The target was a CBS-domain-containing membrane protein from Nocardiopsaceae.

Target sequence, possibly a single domain of the protein: MLVAQVMRTPTVLLTEESSIREAAAEFVAQGVIAAPVVDRAGELVGIVTEIDLLRRGFLTDPRATAVRGPEPRQDPPRTVGEVMTRNVVTTRENRDVAELTELMVRERIRTVPVVRDGRLVGLVGRTDLLRAHSSPDAHVEAALDEALSVGAPYVKGWKAAVTAGTARISAPGANAAEQGLLALVARTVPGVNRVLVTDGAEETASAEETATGTHSAPADEG

Starting nanobody, numbered sequentially along the chain: QVQLQESGGGLVQAGGSLRLSCAASERISRIFTVGWYRQAPGKEREFVATITRSGSTDYADSVKGRFTISRDNAKNTVYLQMNSLKPEDTAVYYCAALLWHDNELQQYWGQGTQVTVSS

The two are predicted to dock like this:
Amino acid sequence: MLVAQVMRTPTVLLTEESSIREAAAEFVAQGVIAAPVVDRAGELVGIVTEIDLLRRGFLTDPRATAVRGPEPRQDPPRTVGEVMTRNVVTTRENRDVAELTELMVRERIRTVPVVRDGRLVGLVGRTDLLRAHSSPDAHVEAALDEALSVGAPYVKGWKAAVTAGTARISAPGANAAEQGLLALVARTVPGVNRVLVTDGAEETASAEETATGTHSAPADEG
Amino acid sequence: QVQLQESGGGLVQAGGSLRLSCAASERISRIFTVGWYRQAPGKEREFVATITRSGSTDYADSVKGRFTISRDNAKNTVYLQMNSLKPEDTAVYYCAALLWHDNELQQYWGQGTQVTVSS
Repeated sequence: MLVAQVMRTPTVLLTEESSIREAAAEFVAQGVIAAPVVDRAGELVGIVTEIDLLRRGFLTDPRATAVRGPEPRQDPPRTVGEVMTRNVVTTRENRDVAELTELMVRERIRTVPVVRDGRLVGLVGRTDLLRAHSSPDAHVEAALDEALSVGAPYVKGWKAAVTAGTARISAPGANAAEQGLLALVARTVPGVNRVLVTDGAEETASAEETATGTHSAPADEG
Repeated sequence: QVQLQESGGGLVQAGGSLRLSCAASERISRIFTVGWYRQAPGKEREFVATITRSGSTDYADSVKGRFTISRDNAKNTVYLQMNSLKPEDTAVYYCAALLWHDNELQQYWGQGTQVTVSS
């Protein structure tokens, strides 16, 4: 299983000049625990976590406890650049997920940016790895959805599911040539052993069949 | 492909004001950062201002307090309000956007708009 099959597109990106307050608001709004930090050209320069923001971002309220400590409202204003990790452990799209998992456990890393030639292409968090272990078919299914979106971009309205290495593609209104293209592209996906394509009126009838599942065609990329 | 179109440049007297606009072909809610850069003749392109999707702003020291960057998601437009303009602000002003396209983070540039500040 490759990193490309489990990684996610970041929903939060920050700059070094982003304020800690606004970074925290984005974490809450988008439900993330970490974000990559990029320069103005989009190159990765760091990572910041919710722990980084919490540990260094709030003053102690004297009403909450008798525990003393000077809390520094006298400190200069803080930015993401002041609290982020600069020597970021990264991975590549073609890396083995098992190797990445061992690295993240050993180094106690919760989130790893995925880079290609210094360019940010994704993130992998612990939840992504746990999902990979709990549902192998779901990862083959995600790879299938990507492959169909790239390899057959003009065939619309398909839905794909994977069960035990069998890909089932529903493409209402697809002609025989379009069904053949979907099947050809699907067979290129690692972990797909069999392909069944239907158009809702007639399916390619042969001895290969059996499974249930549904997945929506991707429509959310820009 | 993402297209950016600047407008609002022109000739202005020193101490005057201009408002630059950058209209995007993509929804700016999908754009992580939009920035303004400028290039005077014979000089390198320099940073002026940025705004993130979350509203974080940053400014070059030379324009702090005089320039304000803002965004209007409904109009799909980012603005640069330039006040107290000086002759050294004379440059071609470029809009740049940073967003995901083709599974990677990419930067896109507008054509530029001329700002000339006469003394």

All structures and binding outcomes described here were computed rather than measured.

The first trial was G55K+S56V+L98H. In the binder's CDR2, Gly55 grazed target Glu22, and Ser56 hydrogen-bonded to it through both backbone and side chain. Leu98, in CDR3, rested against target Gly42. Together the swaps made predicted binding much weaker. No reliable pose emerged, so the cause was uncertain, though valine lacks serine's hydroxyl and histidine may have fitted poorly against the target loop.

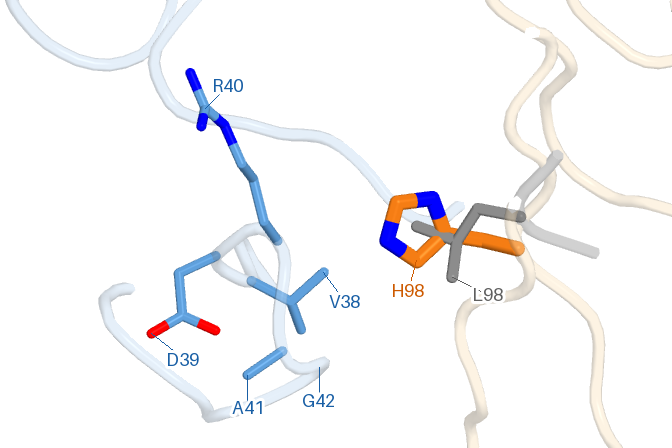
L98H beside target residues Val38 to Gly42, with the old side chain gray, the new one orange and the target blue. These views use one predicted model apiece and draw its polar contacts as dashes; the text counts only contacts that most of the models share.

Trial 2, E104A, replaced a CDR3 glutamate that formed salt bridges with target Arg116 and Arg119. With this swap, the binder's predicted hold tightened, and the variant became the baseline. Ala104 only brushed those arginines and target Leu120 and Val121, so the contacts did not explain the gain. Perhaps the salt bridges had never repaid the cost of desolvating and ordering a flexible, charged side chain.

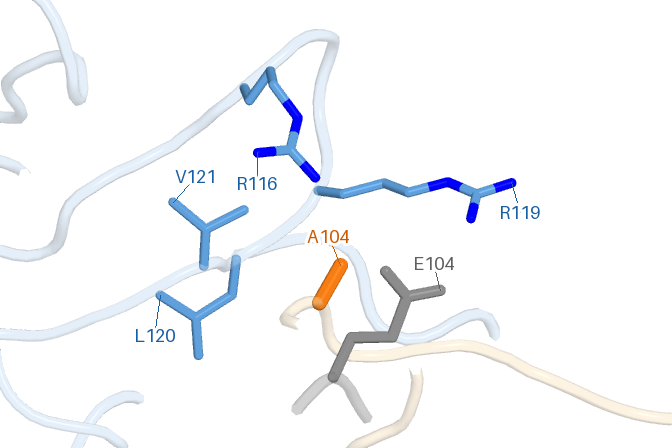
E104A with target Arg116, Arg119, Leu120 and Val121.

Trial 3 stayed in CDR3 with W100S+N103L. Trp100 lay across target Thr9, Pro10, Leu120 and Val121, while Asn103 just reached target Arg116 and Val121. In this binder, the pair sharply reduced predicted binding. The complex could not be modelled confidently. Serine was probably too small and polar to cover that largely nonpolar patch, although the leucine may also have contributed.

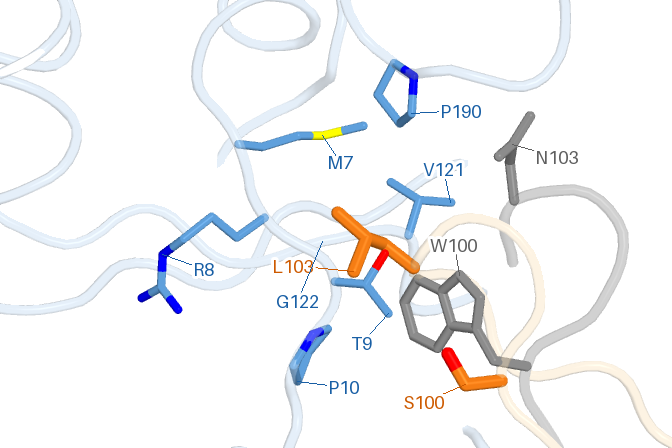
W100S+N103L overlaid on the baseline pose, near target Thr9, Pro10 and Val121.

Trial 4 was R53D+W100F. Arg53, in CDR2, hydrogen-bonded to the backbone of target Thr11 and formed a salt bridge with target Glu26, while binder Trp100 covered the patch around target Pro10. The takeaway was that predicted binding deteriorated badly. There was no dependable pose to inspect, but an aspartate facing Glu26 would have turned attraction into repulsion, making it a plausible suspect.

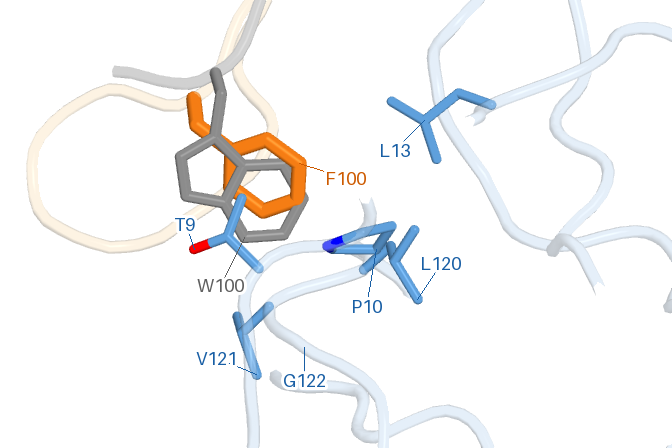
W100F among target Thr9, Pro10, Leu13, Leu120 and Val121.

In trial 5, L98N+W100F, the same replacement of Trp100 accompanied a swap of the leucine that sat on target Gly42. This made modelled binding weaker. Phe100 kept the tryptophan's partners, Asn98 hydrogen-bonded to the backbone of target Arg40, and binder Gln107 picked up target Ala41. The new hydrogen bond may have been poor compensation for leucine's nonpolar packing, but the two swaps were not separated.

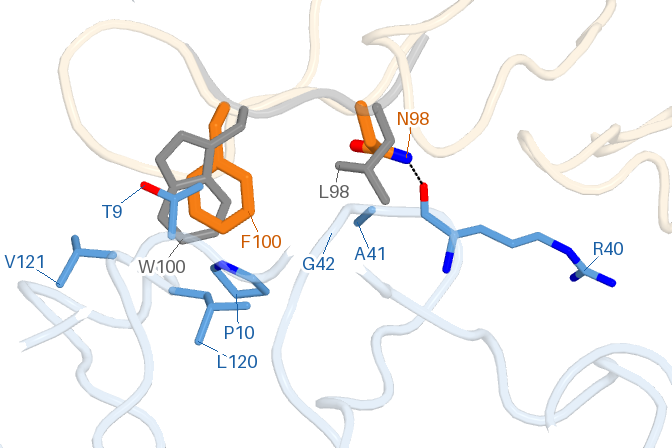
L98N+W100F with target Thr9, Pro10, Arg40, Gly42, Leu120 and Val121.

Trial 6 combined S54R+S56T+Q107R. Ser54 leaned on Glu26 in a target helix, Ser56 hydrogen-bonded to nearby Glu22, and CDR3's Gln107 bonded to the backbone of target Arg40. With these swaps, the computed hold loosened. Yet Arg54 gained a salt bridge to Glu26, Thr56 kept its bond, and Arg107 retained the backbone bond while lying against target Arg40 and Ala41. These richer contacts offered no explanation for the loss.

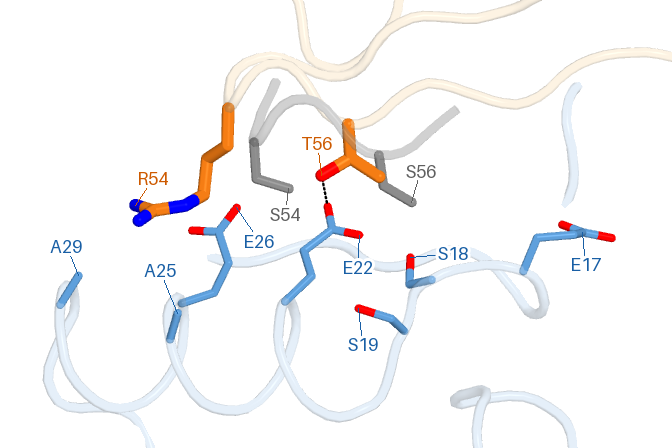
S54R+S56T alongside target Glu22, Ala25 and Glu26.

Trial 7 was D58K+L98W+L105E. Asp58, in CDR2, paired with target Arg40 while sitting against the like-charged target Glu17, and Leu98 touched target Gly42. Leu105, in CDR3, nestled among target Leu13, Val38, Gly42 and Leu120, sharing a backbone hydrogen bond with the last. The combination greatly reduced predicted binding and left no trustworthy pose. Each swap carried a possible cost: lysine beside an arginine, a bulky ring against the loop, and a carboxylate in hydrophobic surroundings.

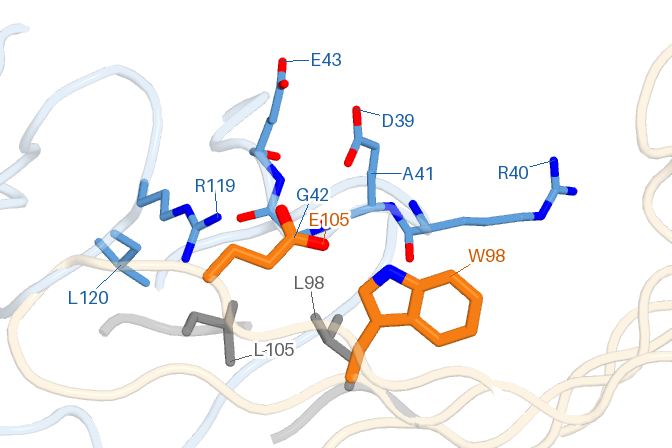
L98W+L105E overlaid on the baseline pose, near target Arg40, Gly42, Arg119 and Leu120.

Trial 8 reworked CDR3 with W100F+H101M+N103G. Trp100 occupied its nonpolar patch, His101 had no steady partner, and Asn103 skimmed target Arg116 and Val121. Here predicted binding improved, and all three swaps joined E104A in the baseline. Phe100 kept the old contacts and added target Leu13, while binder Phe32 gained target Thr11. Met101 found no lasting contact, and Gly103 stayed peripheral. The smaller ring may have seated better in a loop made more pliable by glycine, but the credit belonged to the set.

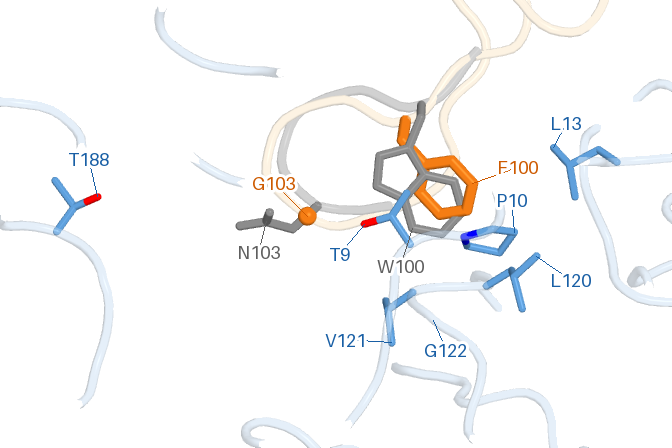
W100F+N103G with target Thr9, Pro10, Leu13, Leu120 and Val121.

Trial 9, D58N+F100V, changed the aspartate paired with target Arg40 and the ring spanning target Pro10, Leu13 and their neighbours. It made expected binding far weaker, and the binder could not be placed with confidence. Asparagine cannot form a salt bridge, and valine has much less reach than phenylalanine, so either loss could have been responsible.

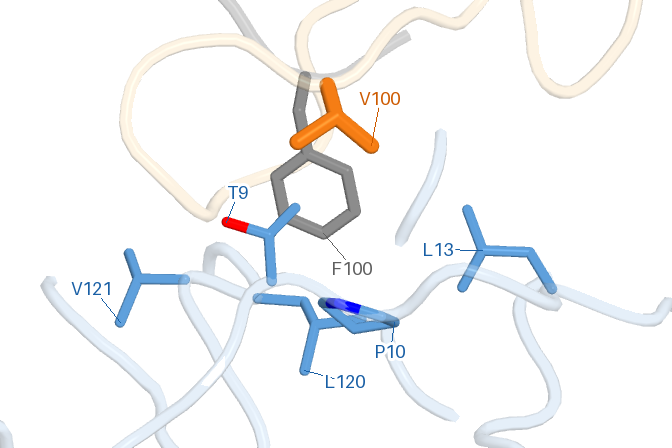
F100V overlaid on the baseline pose, near target Pro10, Leu13, Leu120 and Val121.

Trial 10 was D58E alone, lengthening the acid that lay between target Glu17 and Arg40. The predicted hold was essentially unchanged, and the baseline kept Asp58. Glu58 preserved both the salt bridge to Arg40 and the close approach to Glu17, suggesting that the site could accommodate an extra methylene when the charge was retained.

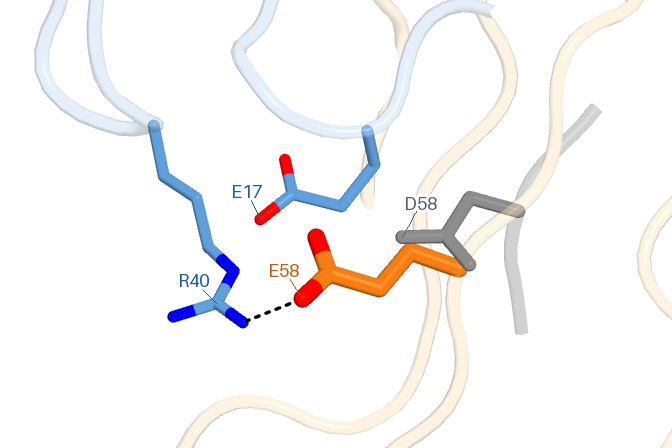
D58E with target Glu17 and Arg40.

Trial 11 was R27G+R53S. Arg27, in CDR1, made no consistent contact, whereas Arg53 engaged target Thr11 and Glu26. In this binder, the pair did not appreciably alter predicted binding and was not carried forward. Neither new residue held a target contact, and binder Phe32 lost its contact with Thr11. Arg53 thus seemed dispensable, hinting that the trouble in trial 4 lay more in adding an acid than in removing the arginine.

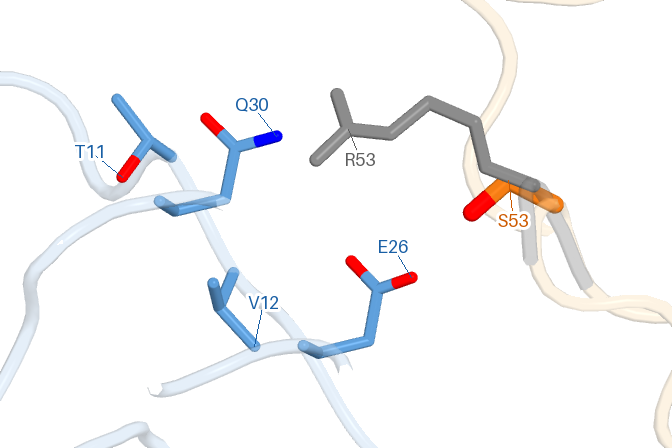
R53S near target Thr11, Val12, Glu26 and Gln30.

Trial 12 brought F32I+S56R+L98Y. Phe32, in CDR1, lay along target Thr11, Val12 and Leu13, with Ser56 on target Glu22 and Leu98 on target Gly42. The upshot was that modelled binding deteriorated severely. Ile32 kept only Leu13, Arg56 moved to target Ala25 and Glu26, and Tyr98 reached target Leu13, Val38 and the Asp39 backbone. Elsewhere in the binder, Phe47 lost target Arg40, and Arg53 and Ser54 lost their interactions with Glu26, while Arg45 and Thr52, respectively, took up those partners. The larger side chains may have pushed the binder into a poorer fit.

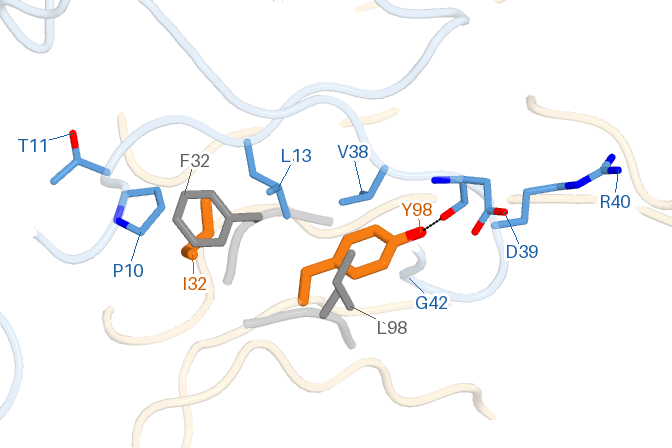
F32I+L98Y with target Thr11, Leu13, Val38, Asp39 and Gly42.

Trial 13 was F32W+G103P+L105F. Phe32 and Leu105 both touched target Leu13 and its surroundings, while Gly103 lightly met target Arg116 and Val121. The swaps made predicted binding much weaker, with no convincing pose. Bigger rings might have crowded the hydrophobic surface, or proline might have restricted CDR3 to an unsuitable shape.

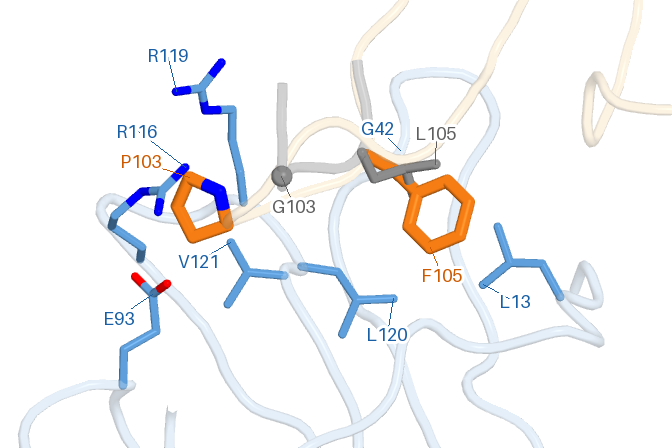
G103P+L105F overlaid on the baseline pose, near target Leu13, Gly42, Arg116 and Leu120.

In trial 14, R27Q+G103M+Q107V, the old residues ranged from the unengaged Arg27 and marginal Gly103 to Gln107, which bonded to the backbone of target Arg40. With these swaps, the computed hold loosened greatly. Gln27 stayed unengaged and Met103 marginal, Val107 touched target Ala41 without the hydrogen bond, and binder Phe100 lost target Leu13. The missing bond, a less flexible loop, or both could have accounted for the drop.

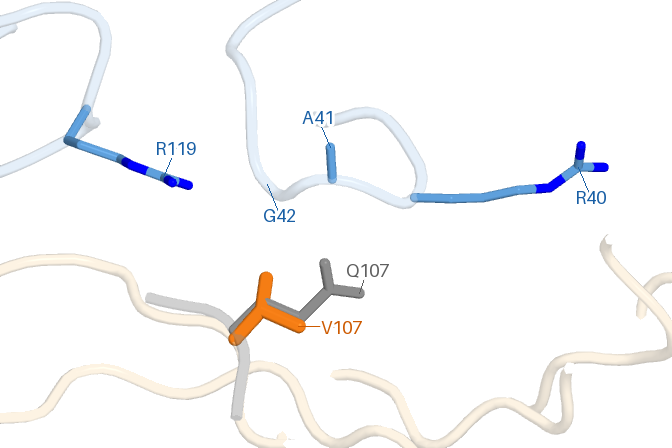
Q107V beside target Arg40, Ala41, Gly42 and Arg119.

Trial 15 was T33M+D58E. Thr33, in CDR1, had no stable target contact, and Asp58 sat between target Glu17 and Arg40. The pair boosted predicted binding and entered the baseline. Met33 reached target Thr15 and Arg40, binder Thr50 also settled against Arg40, and Glu58 kept the aspartate's contacts. Since D58E alone had been neutral, methionine probably supplied the gain by filling unused space beside the arginine, though the two swaps may have cooperated.

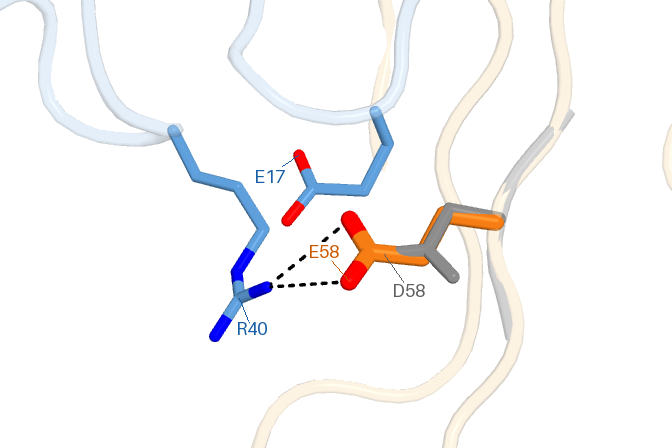
D58E with target Glu17 and Arg40, the earlier binder overlaid on the variant's pose.

Trial 16, S56T, added a methyl group to the residue that hydrogen-bonded to target Glu22. Predicted binding held about steady, and the baseline kept serine. Thr56 made the same bond, presumably because it still offered a hydroxyl. Binder Arg53 lost its salt bridge to target Glu26, again suggesting that this pairing contributed little.

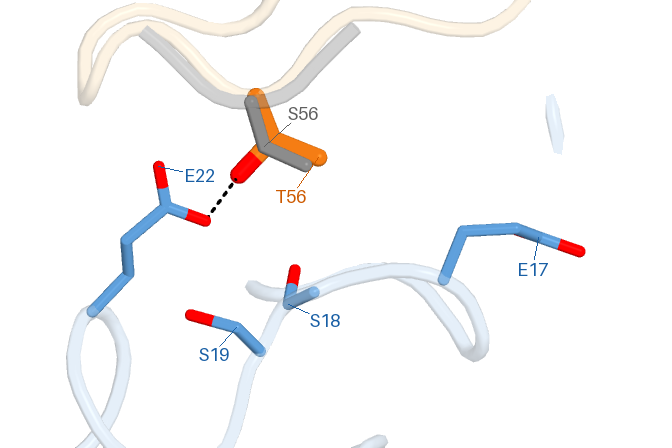
S56T near target Glu17, Ser18, Ser19 and Glu22.

Trial 17 was T52I+L105R. Thr52, in CDR2, grazed target Thr15, while Leu105 filled the site lined by target Leu13, Val38, Gly42 and Leu120. The swaps made predicted binding far weaker, and no reliable pose was found. As in trial 7, a charge in that hydrophobic site was the likelier problem, although the isoleucine could not be cleared.

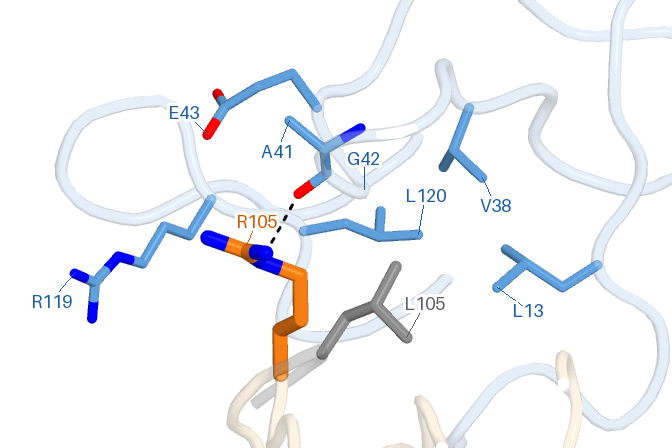
L105R among target Leu13, Val38, Gly42 and Leu120.

The best design overall came from trial 15 and carried T33M+D58E+W100F+H101M+N103G+E104A. It had a confidently modelled interface and was predicted to bind far better than the starting nanobody.

Final sequence: QVQLQESGGGLVQAGGSLRLSCAASERISRIFMVGWYRQAPGKEREFVATITRSGSTEYADSVKGRFTISRDNAKNTVYLQMNSLKPEDTAVYYCAALLFMDGALQQYWGQGTQVTVSS

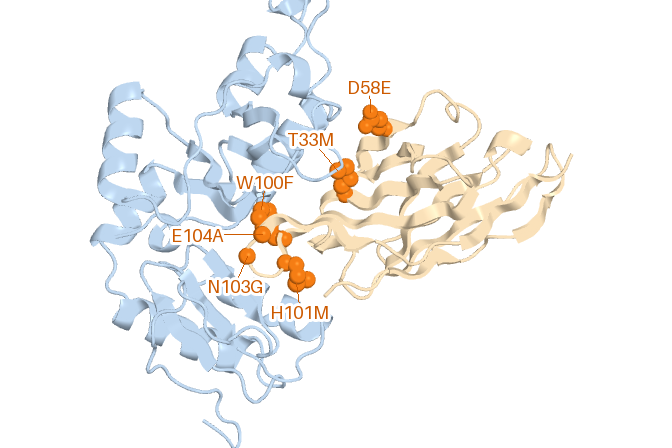
The whole final complex, with the target pale blue, the binder pale orange and side chains that differ from the start as orange spheres.

The predictions favored a binder that covered the target's nonpolar surface around Pro10, Leu13, Val38, Leu120 and Val121 with well-sized side chains: an aromatic ring at 100, leucines at 98 and 105, and phenylalanine at 32. Within CDR3, alanine was preferred to glutamate at 104, and Phe100 did best in company with Met101 and Gly103. Target Arg40 was the other focus, surrounded by binder Met33, Phe47 and Thr50, paired with an acid at 58, and held at its backbone by Gln107. Along the target's acidic helix, either serine or threonine served at binder position 56, and Arg53 appeared optional.

What the predictions disfavored came from combined swaps, so individual blame remained tentative. The binder changes to avoid were a small side chain at 100, charge or extra bulk at 105, polar or aromatic replacements at 98, an acid at 53, and loss of the acid at 58 or the hydrogen-bonding groups at 56 and 107. On the whole, snug nonpolar packing was favored over additional salt bridges.